The target was WD repeat-containing protein 90-like, from Xenia sp. Carnegie-2017.

Target sequence: MADVVMYCGYGLRKLIQFYSLSQRKVFRTILLTQWASCLEISPKGHLIAVGTKDRLVKVIDYDKGSFQDFDMHCDSISHVTFSPTGDKLFSVGFSDVALWKVLI

Starting nanobody, numbered sequentially: DVQLVESGGGLVQAGGSLGLSCAASGTISDINTMGWYRQAPGKQREMVATSQSDGFANYADSAKGRFTISRDNAKNTVYLQMNSLKPEDTAVYYCNYLMLNDDDDVDQYWGQGTQVTVSS

Folding the sequences together gives this model.
């Protein structure tokens, strides 16, 4: 957890970059089809949740390369947060809210 | 512009295997994502697997354990090895290419699709 710092292009880009403190470099870049609007690291580590401006929420395991998409929102995502145990994800769109079971 | 050339589809019996490939050419970016999506009749197009330019791979639950995505960055080519095929894998498979453009936006390109049919 403490070895990895994540960068987003802060609402201006469609990418997420993962930076290793020990290696002092970006080791992974993930392209999105829409602007990232919010993100949060899972309390368990290894997972990041990303909300986008086009109704999609994506949870990524950046160690294993797997992900889970949540595409039932009707509008842009303004906020995502994991439950304290990391097994659920709460996502807030401009017009709706949803609770998801994290399967990865 | 990016051009995508797909190959490898066809008819196979359940339990069989197929390999798909897709080569990208034209205005290629070092930061890209290549992948495979599929669409069965009457269903929405769904992701099967994606590979980042650094080799980071993602799989749909339906593909995990049976399908393997790989890529050759020197050839700008992505491969999908599909094993233990089931009739429900029958679909048109599309190559997808995402790249970061000069305006810090992401361009998306699709192949023409290749039919995969799995008989029982």
């Amino acid at each position: 957890m403490a070895d990895v710092v994540m960068y987003c292009g802060y609402g201006l880009r469609k990418l997420i970059q993962f930076y290793s403190l020990s290696q002092r470099k970006v080791f992974r870049t993930i392209l999105l089809t829409q602007w990232a609007s919010c993100l949060e690291i899972s309390p368990k580590g290894h997972l990041i949740a990303v909300g986008t401006k086009d109704r999609l929420v994506k949870v990524i395991d950046y160690d294993k390369g797997s992900f889970q998409d949540f595409d039932m929102h009707c509008d842009s995502i303004s906020h995502v947060t994991f439950s304290p145990t990391g097994d659920k994800l709460f996502s807030v769109g401009f017009s709706d809210v949803a609770l998801w079971k994290v399967l990865i | 512009d990016v051009q995508l050339v797909e190959s490898g589809g066809g008819l196979v019996q359940a339990g069989g295997s197929l390999g798909l490939s897709c080569a990208a050419s034209g205005t290629i970016s070092d930061i890209n994502t290549m992948g495979w999506y599929r669409q069965a009749p009457g269903k929405q197009r769904e992701m099967v697997a994606t590979s980042q330019s650094d080799g980071f791979a993602n799989y749909a639950d339906s593909a995990k354990g049976r399908f393997t995505i790989s890529r050759d960055n020197a050839k700008n080519t992505v491969y999908l090895q599909m094993n233990s095929l089931k009739p429900e894998d029958t679909a048109v498979y599309y190559c997808n290419y995402l790249m970061l453009n000069d305006d810090d936006d992401v361009d998306q390109y699709w192949g023409q699709g290749t039919q995969v049919t799995v008989s029982s």

All structures and binding effects here are model predictions, not experimental findings.

After F56N+N58L, the binder likely bound tighter. In CDR2, Asn56 traded phenylalanine's broad packing for contact with target Tyr62, including a hydrogen bond to its backbone. Leu58 settled against target Ile60, Tyr62 and Gly65. Asn58's backbone bond to target Gly65 and binder Asp54's salt bridge to target Arg28 disappeared, but binder Tyr59 now paired its backbone with target Gly65 and Phe67. This strand-like pairing may explain the gain. The candidate became the template, the design that further changes were made on.

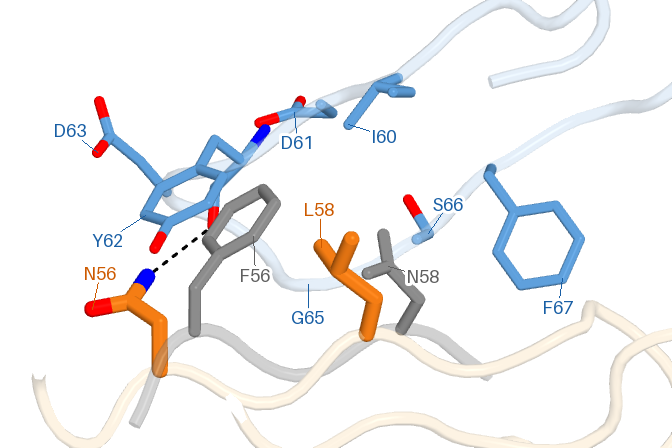
F56N+N58L near target Ile60, Tyr62, Gly65 and Phe67, with old side chains gray, new ones orange and target residues blue. The close-ups each come from a single predicted structure, whose polar contacts are dashed; the text counts only contacts that most of the models share.

Assessed next, T33V+L98K fell far below the template in predicted binding. Thr33 in CDR1 had only grazed target Leu31, whereas Leu98 in CDR3 had packed against target Leu31, Leu32 and Thr33. No reliable pose emerged, but a charge on that largely nonpolar patch was a plausible cause.

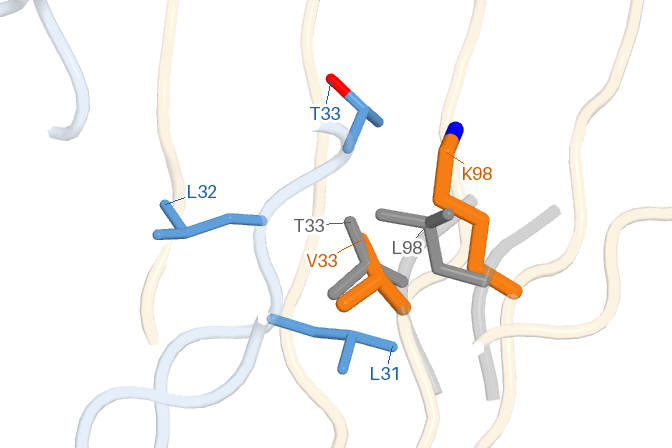
T33V+L98K beside target Leu31, Leu32 and Thr33.

The D54E+Y59H variant's predicted binding underperformed the template's. Binder Asp54 had hydrogen-bonded to target Tyr62, and the longer glutamate may have misplaced that bond. Histidine could in principle have kept Tyr59's backbone pairing, but the pose was too uncertain to tell.

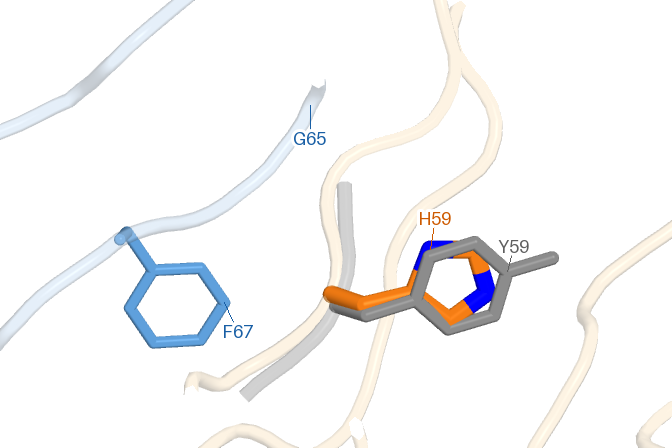
Y59H with target Gly65 and Phe67.

Once N56E+D104E was introduced, the modelled interaction weakened. Glu56 exchanged the contacts with target Tyr62 for a salt bridge to target Arg28. In CDR3, Glu104 lost aspartate's backbone hydrogen bond to target Arg13, and binder Leu98 slipped off target Leu32. Even another new salt bridge, from binder Asp105 to target Lys14, apparently did not compensate.

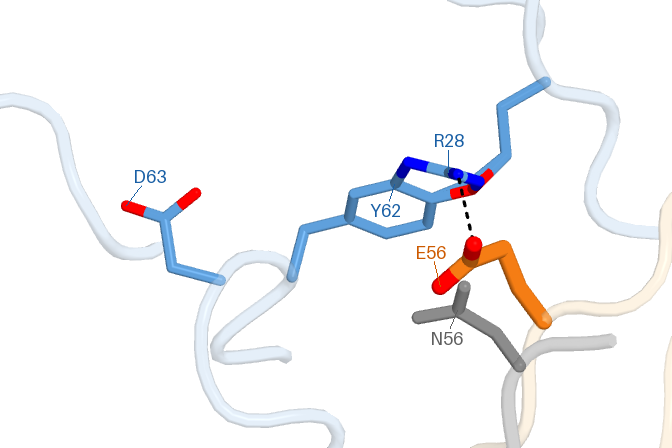
N56E near target Arg28, Tyr62 and Asp63.

The L98I+L100W pair severely compromised predicted affinity and left no dependable pose. Isoleucine branches closer to the backbone than leucine and may have fitted the target's Leu31–Thr33 patch poorly. Alternatively, tryptophan may have been too large where binder Leu100 had just brushed target Leu15 and Leu31.

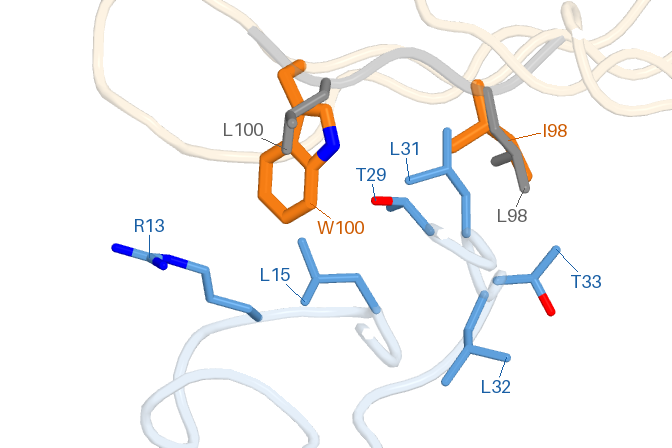
L98I+L100W laid onto the template's pose, near target Leu15, Leu31, Leu32 and Thr33.

Against the template, D54S+Y59F likely lost on binding. Serine removed the charge and shortened the side chain that had reached target Tyr62, while phenylalanine removed only a hydroxyl from a residue that bound through its backbone. That made position 54 the likelier culprit, though no trustworthy pose confirmed it.

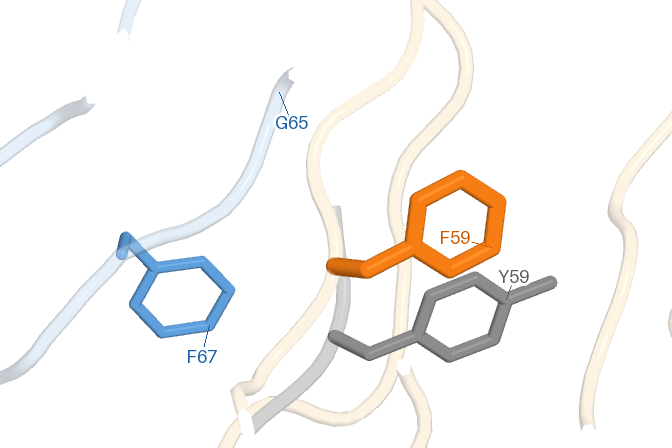
Y59F with target Gly65 and Phe67.

After T33Y+D54M, the binder likely bound far more loosely. Methionine was a poor substitute for Asp54 as a hydrogen-bond partner of target Tyr62, and tyrosine added considerable bulk near target Leu31. The model could not place this candidate confidently, so both explanations remained guesses.

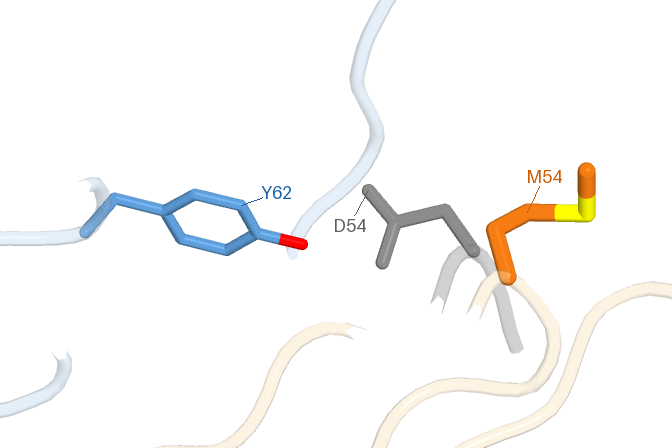
D54M overlaid on the template's pose, beside target Tyr62.

N32Y+D103R was assessed as far weaker than the template in predicted binding, with no settled pose. Binder Asn32 had scarcely met target Leu31 and Asp103 had no steady partner, so the old contacts did not explain this. Reversing a charge in a loop near target Arg13 and Lys14 might have caused repulsion.

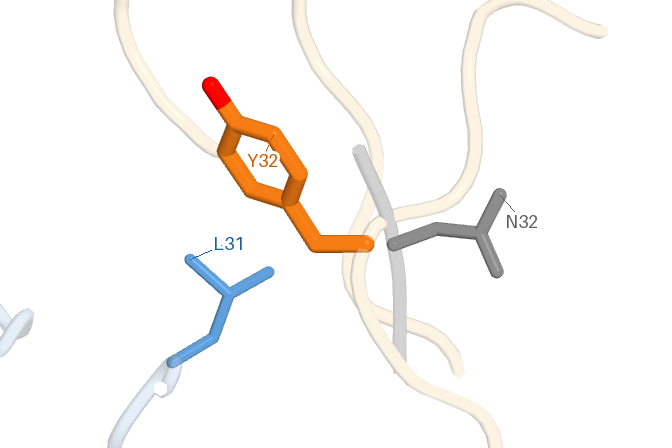
N32Y superimposed on the template's pose, near target Leu31.

The D54E+L100I variant's computed binding fell short of the template's, and its pose was uncertain. Binder Leu100 had little contact to lose. Every candidate replacing Asp54 had fared worse, suggesting that its short acidic side chain mattered, although it was never changed alone.

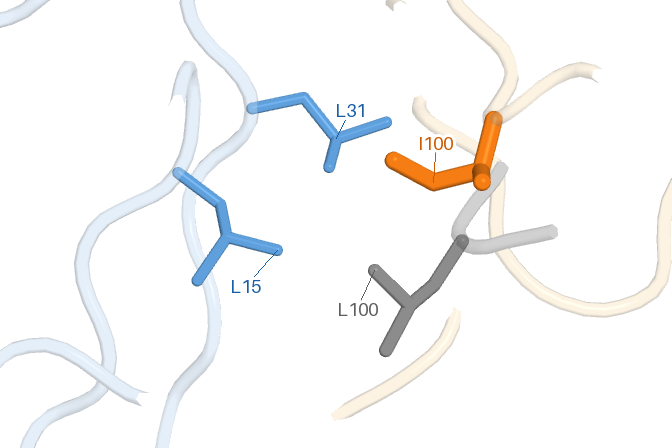
L100I with target Leu15 and Leu31.

With Y59I+L98M introduced, the predicted interaction strengthened. Ile59 kept the backbone bonds to target Gly65 and Phe67, so they needed no aromatic ring. Met98 covered the same target Leu31–Thr33 patch as leucine, perhaps more adaptably. Binder Ile31 lost its packing, but binder Tyr37 reached target Thr33, Met47 reached target Lys58, and Gln52 hydrogen-bonded to the backbone of target Thr29. Both changes were carried into the template, with neither separately credited.

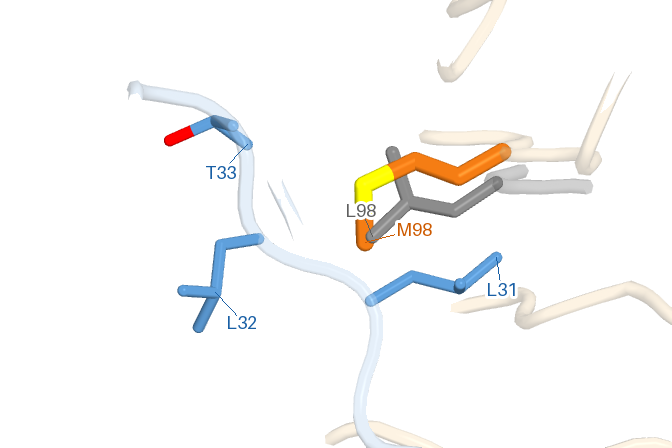
L98M against target Leu31, Leu32 and Thr33.

The N56F change boosted predicted affinity. In this template, Asn56 packed only against target Arg28, whereas the restored phenylalanine also covered target Ile30, Tyr62 and Gly65. As a lone change, it pointed to the value of nonpolar surface here and suggested that the first candidate's gain had come from Leu58. Phe56 joined the template.

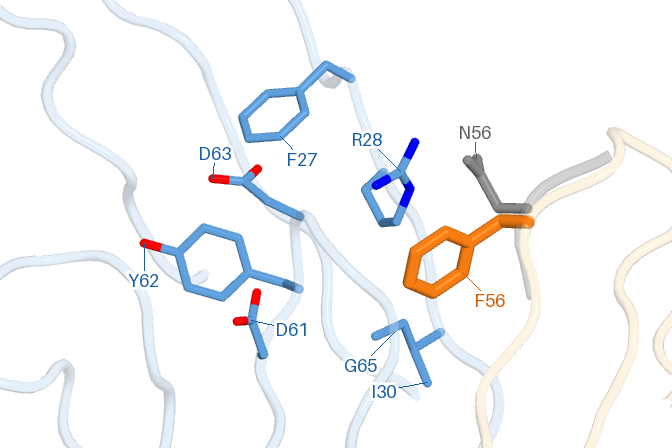
N56F among target Arg28, Ile30, Tyr62 and Gly65.

Against that template, A57Y+L100I likely tied on binding. Tyr57 in CDR2 skimmed target Gly65 just as alanine had, and Ile100 added target Leu15 to the existing contact with Leu31. The extra packing brought no evident benefit, and the template stayed unchanged.

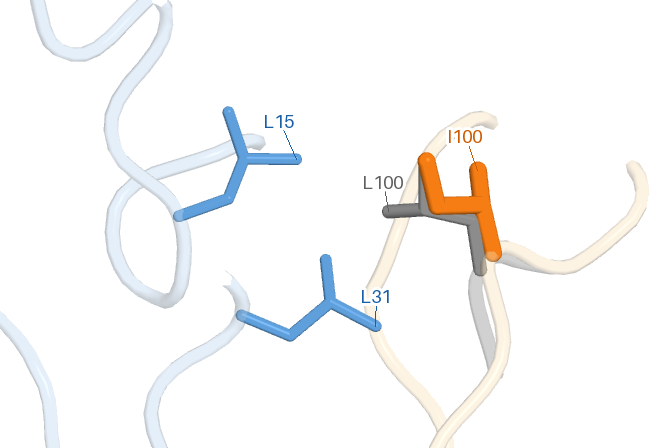
L100I beside target Leu15 and Leu31.

After A57T+L58F, the binder likely bound much more loosely. Thr57 remained peripheral. Phe58 kept leucine's contacts with target Gly65 and Phe67 and added Ile30 and Ile60, but binder Phe56 lost target Ile30 and binder Leu100 lost target Leu31. The larger ring may have crowded its neighbor, so touching more residues did not mean fitting better.

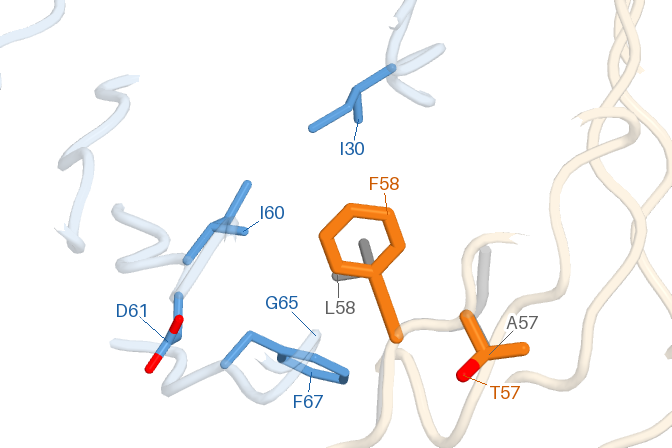
A57T+L58F near target Ile30, Ile60, Gly65 and Phe67.

Assessed alone, Q52N performed like the template in predicted binding and was not kept. The shorter CDR2 amide still hydrogen-bonded to the backbone of target Thr29, suggesting that either length could serve.

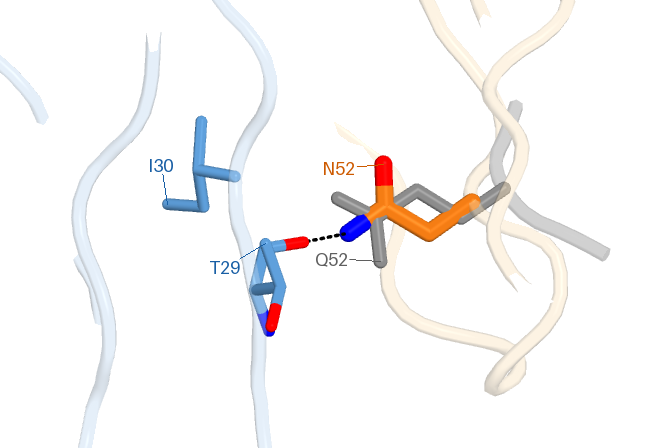
Q52N with target Thr29 and Ile30.

The F56L+A57K variant's predicted binding outperformed the template's. Leu56 held target Arg28, Ile30 and Tyr62 while releasing Gly65, and Lys57 hardly engaged the target. Binder Ile31 regained target Thr29 as Leu100 left target Leu31. The smaller leucine may have seated more comfortably, but the contacts did not clearly explain the gain. This became the template.

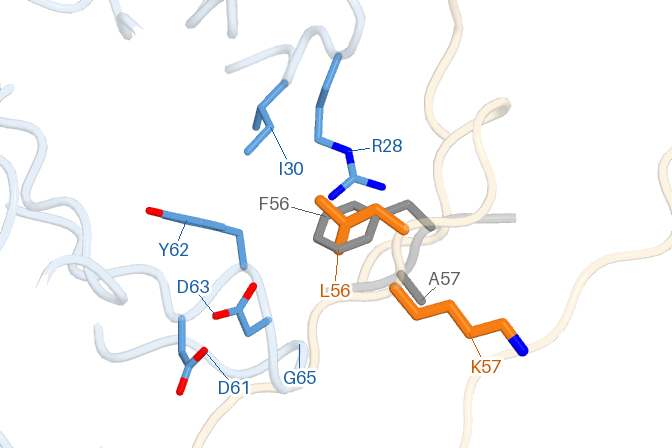
F56L+A57K near target Arg28, Ile30, Tyr62 and Gly65.

Once L58K+M99E was introduced, the modelled interaction weakened sharply and no convincing pose remained. Binder Leu58 had rested on target Ile60, Gly65 and Phe67, a greasy surface unlikely to welcome lysine. Met99 in CDR3 had only a glancing contact with target Leu31, though its new charge could also have contributed.

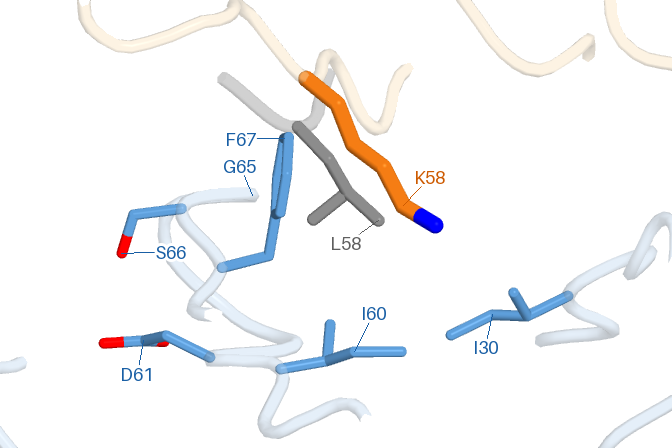
L58K near target Ile60, Gly65 and Phe67.

The best design overall was the F56L+A57K candidate, carrying F56L+A57K+N58L+Y59I+L98M relative to the start. It had a confidently modelled interface and far better predicted binding than the starting nanobody.

Final sequence: DVQLVESGGGLVQAGGSLGLSCAASGTISDINTMGWYRQAPGKQREMVATSQSDGLKLIADSAKGRFTISRDNAKNTVYLQMNSLKPEDTAVYYCNYMMLNDDDDVDQYWGQGTQVTVSS

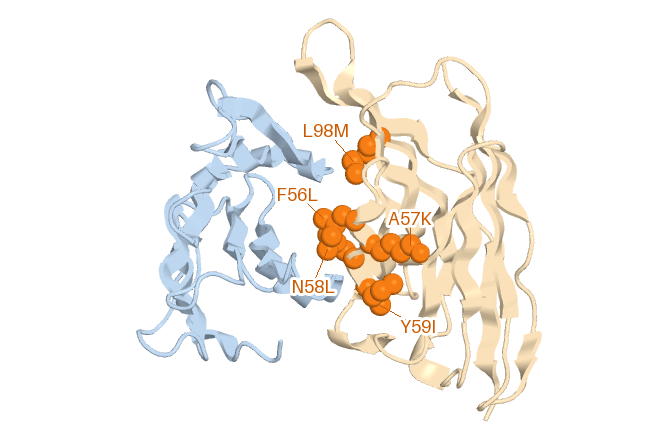
The final complex, with the target pale blue, the binder pale orange and side chains differing from the start as orange spheres.

Overall, the predictions favored nonpolar side chains on two target patches. On the first, binder position 56 suited leucine or phenylalanine against target Arg28, Ile30 and Tyr62, while 58 suited leucine against target Ile60, Gly65 and Phe67. On the second, position 98 suited methionine or leucine against target Leu31–Thr33, with framework Tyr37 and Trp110 also packing on target Thr33.

Polar contacts framed these patches. The favored arrangement paired the backbones of binder Ile59 and Asp61 with the target's Gly65–Phe67 stretch and offered an amide at 52 to target Thr29. It also kept binder Asp54, finally salt-bridged to target Arg28, and Asp104 beside target Arg13. Binder positions 57 and 100 appeared more permissive.

The predictions argued against acid at 56, lysine at 58 or 98, phenylalanine at 58, isoleucine at 98, replacing Asp54, and large aromatics at 32, 33 or 100. Each of these warnings came from paired changes, so none was established on its own.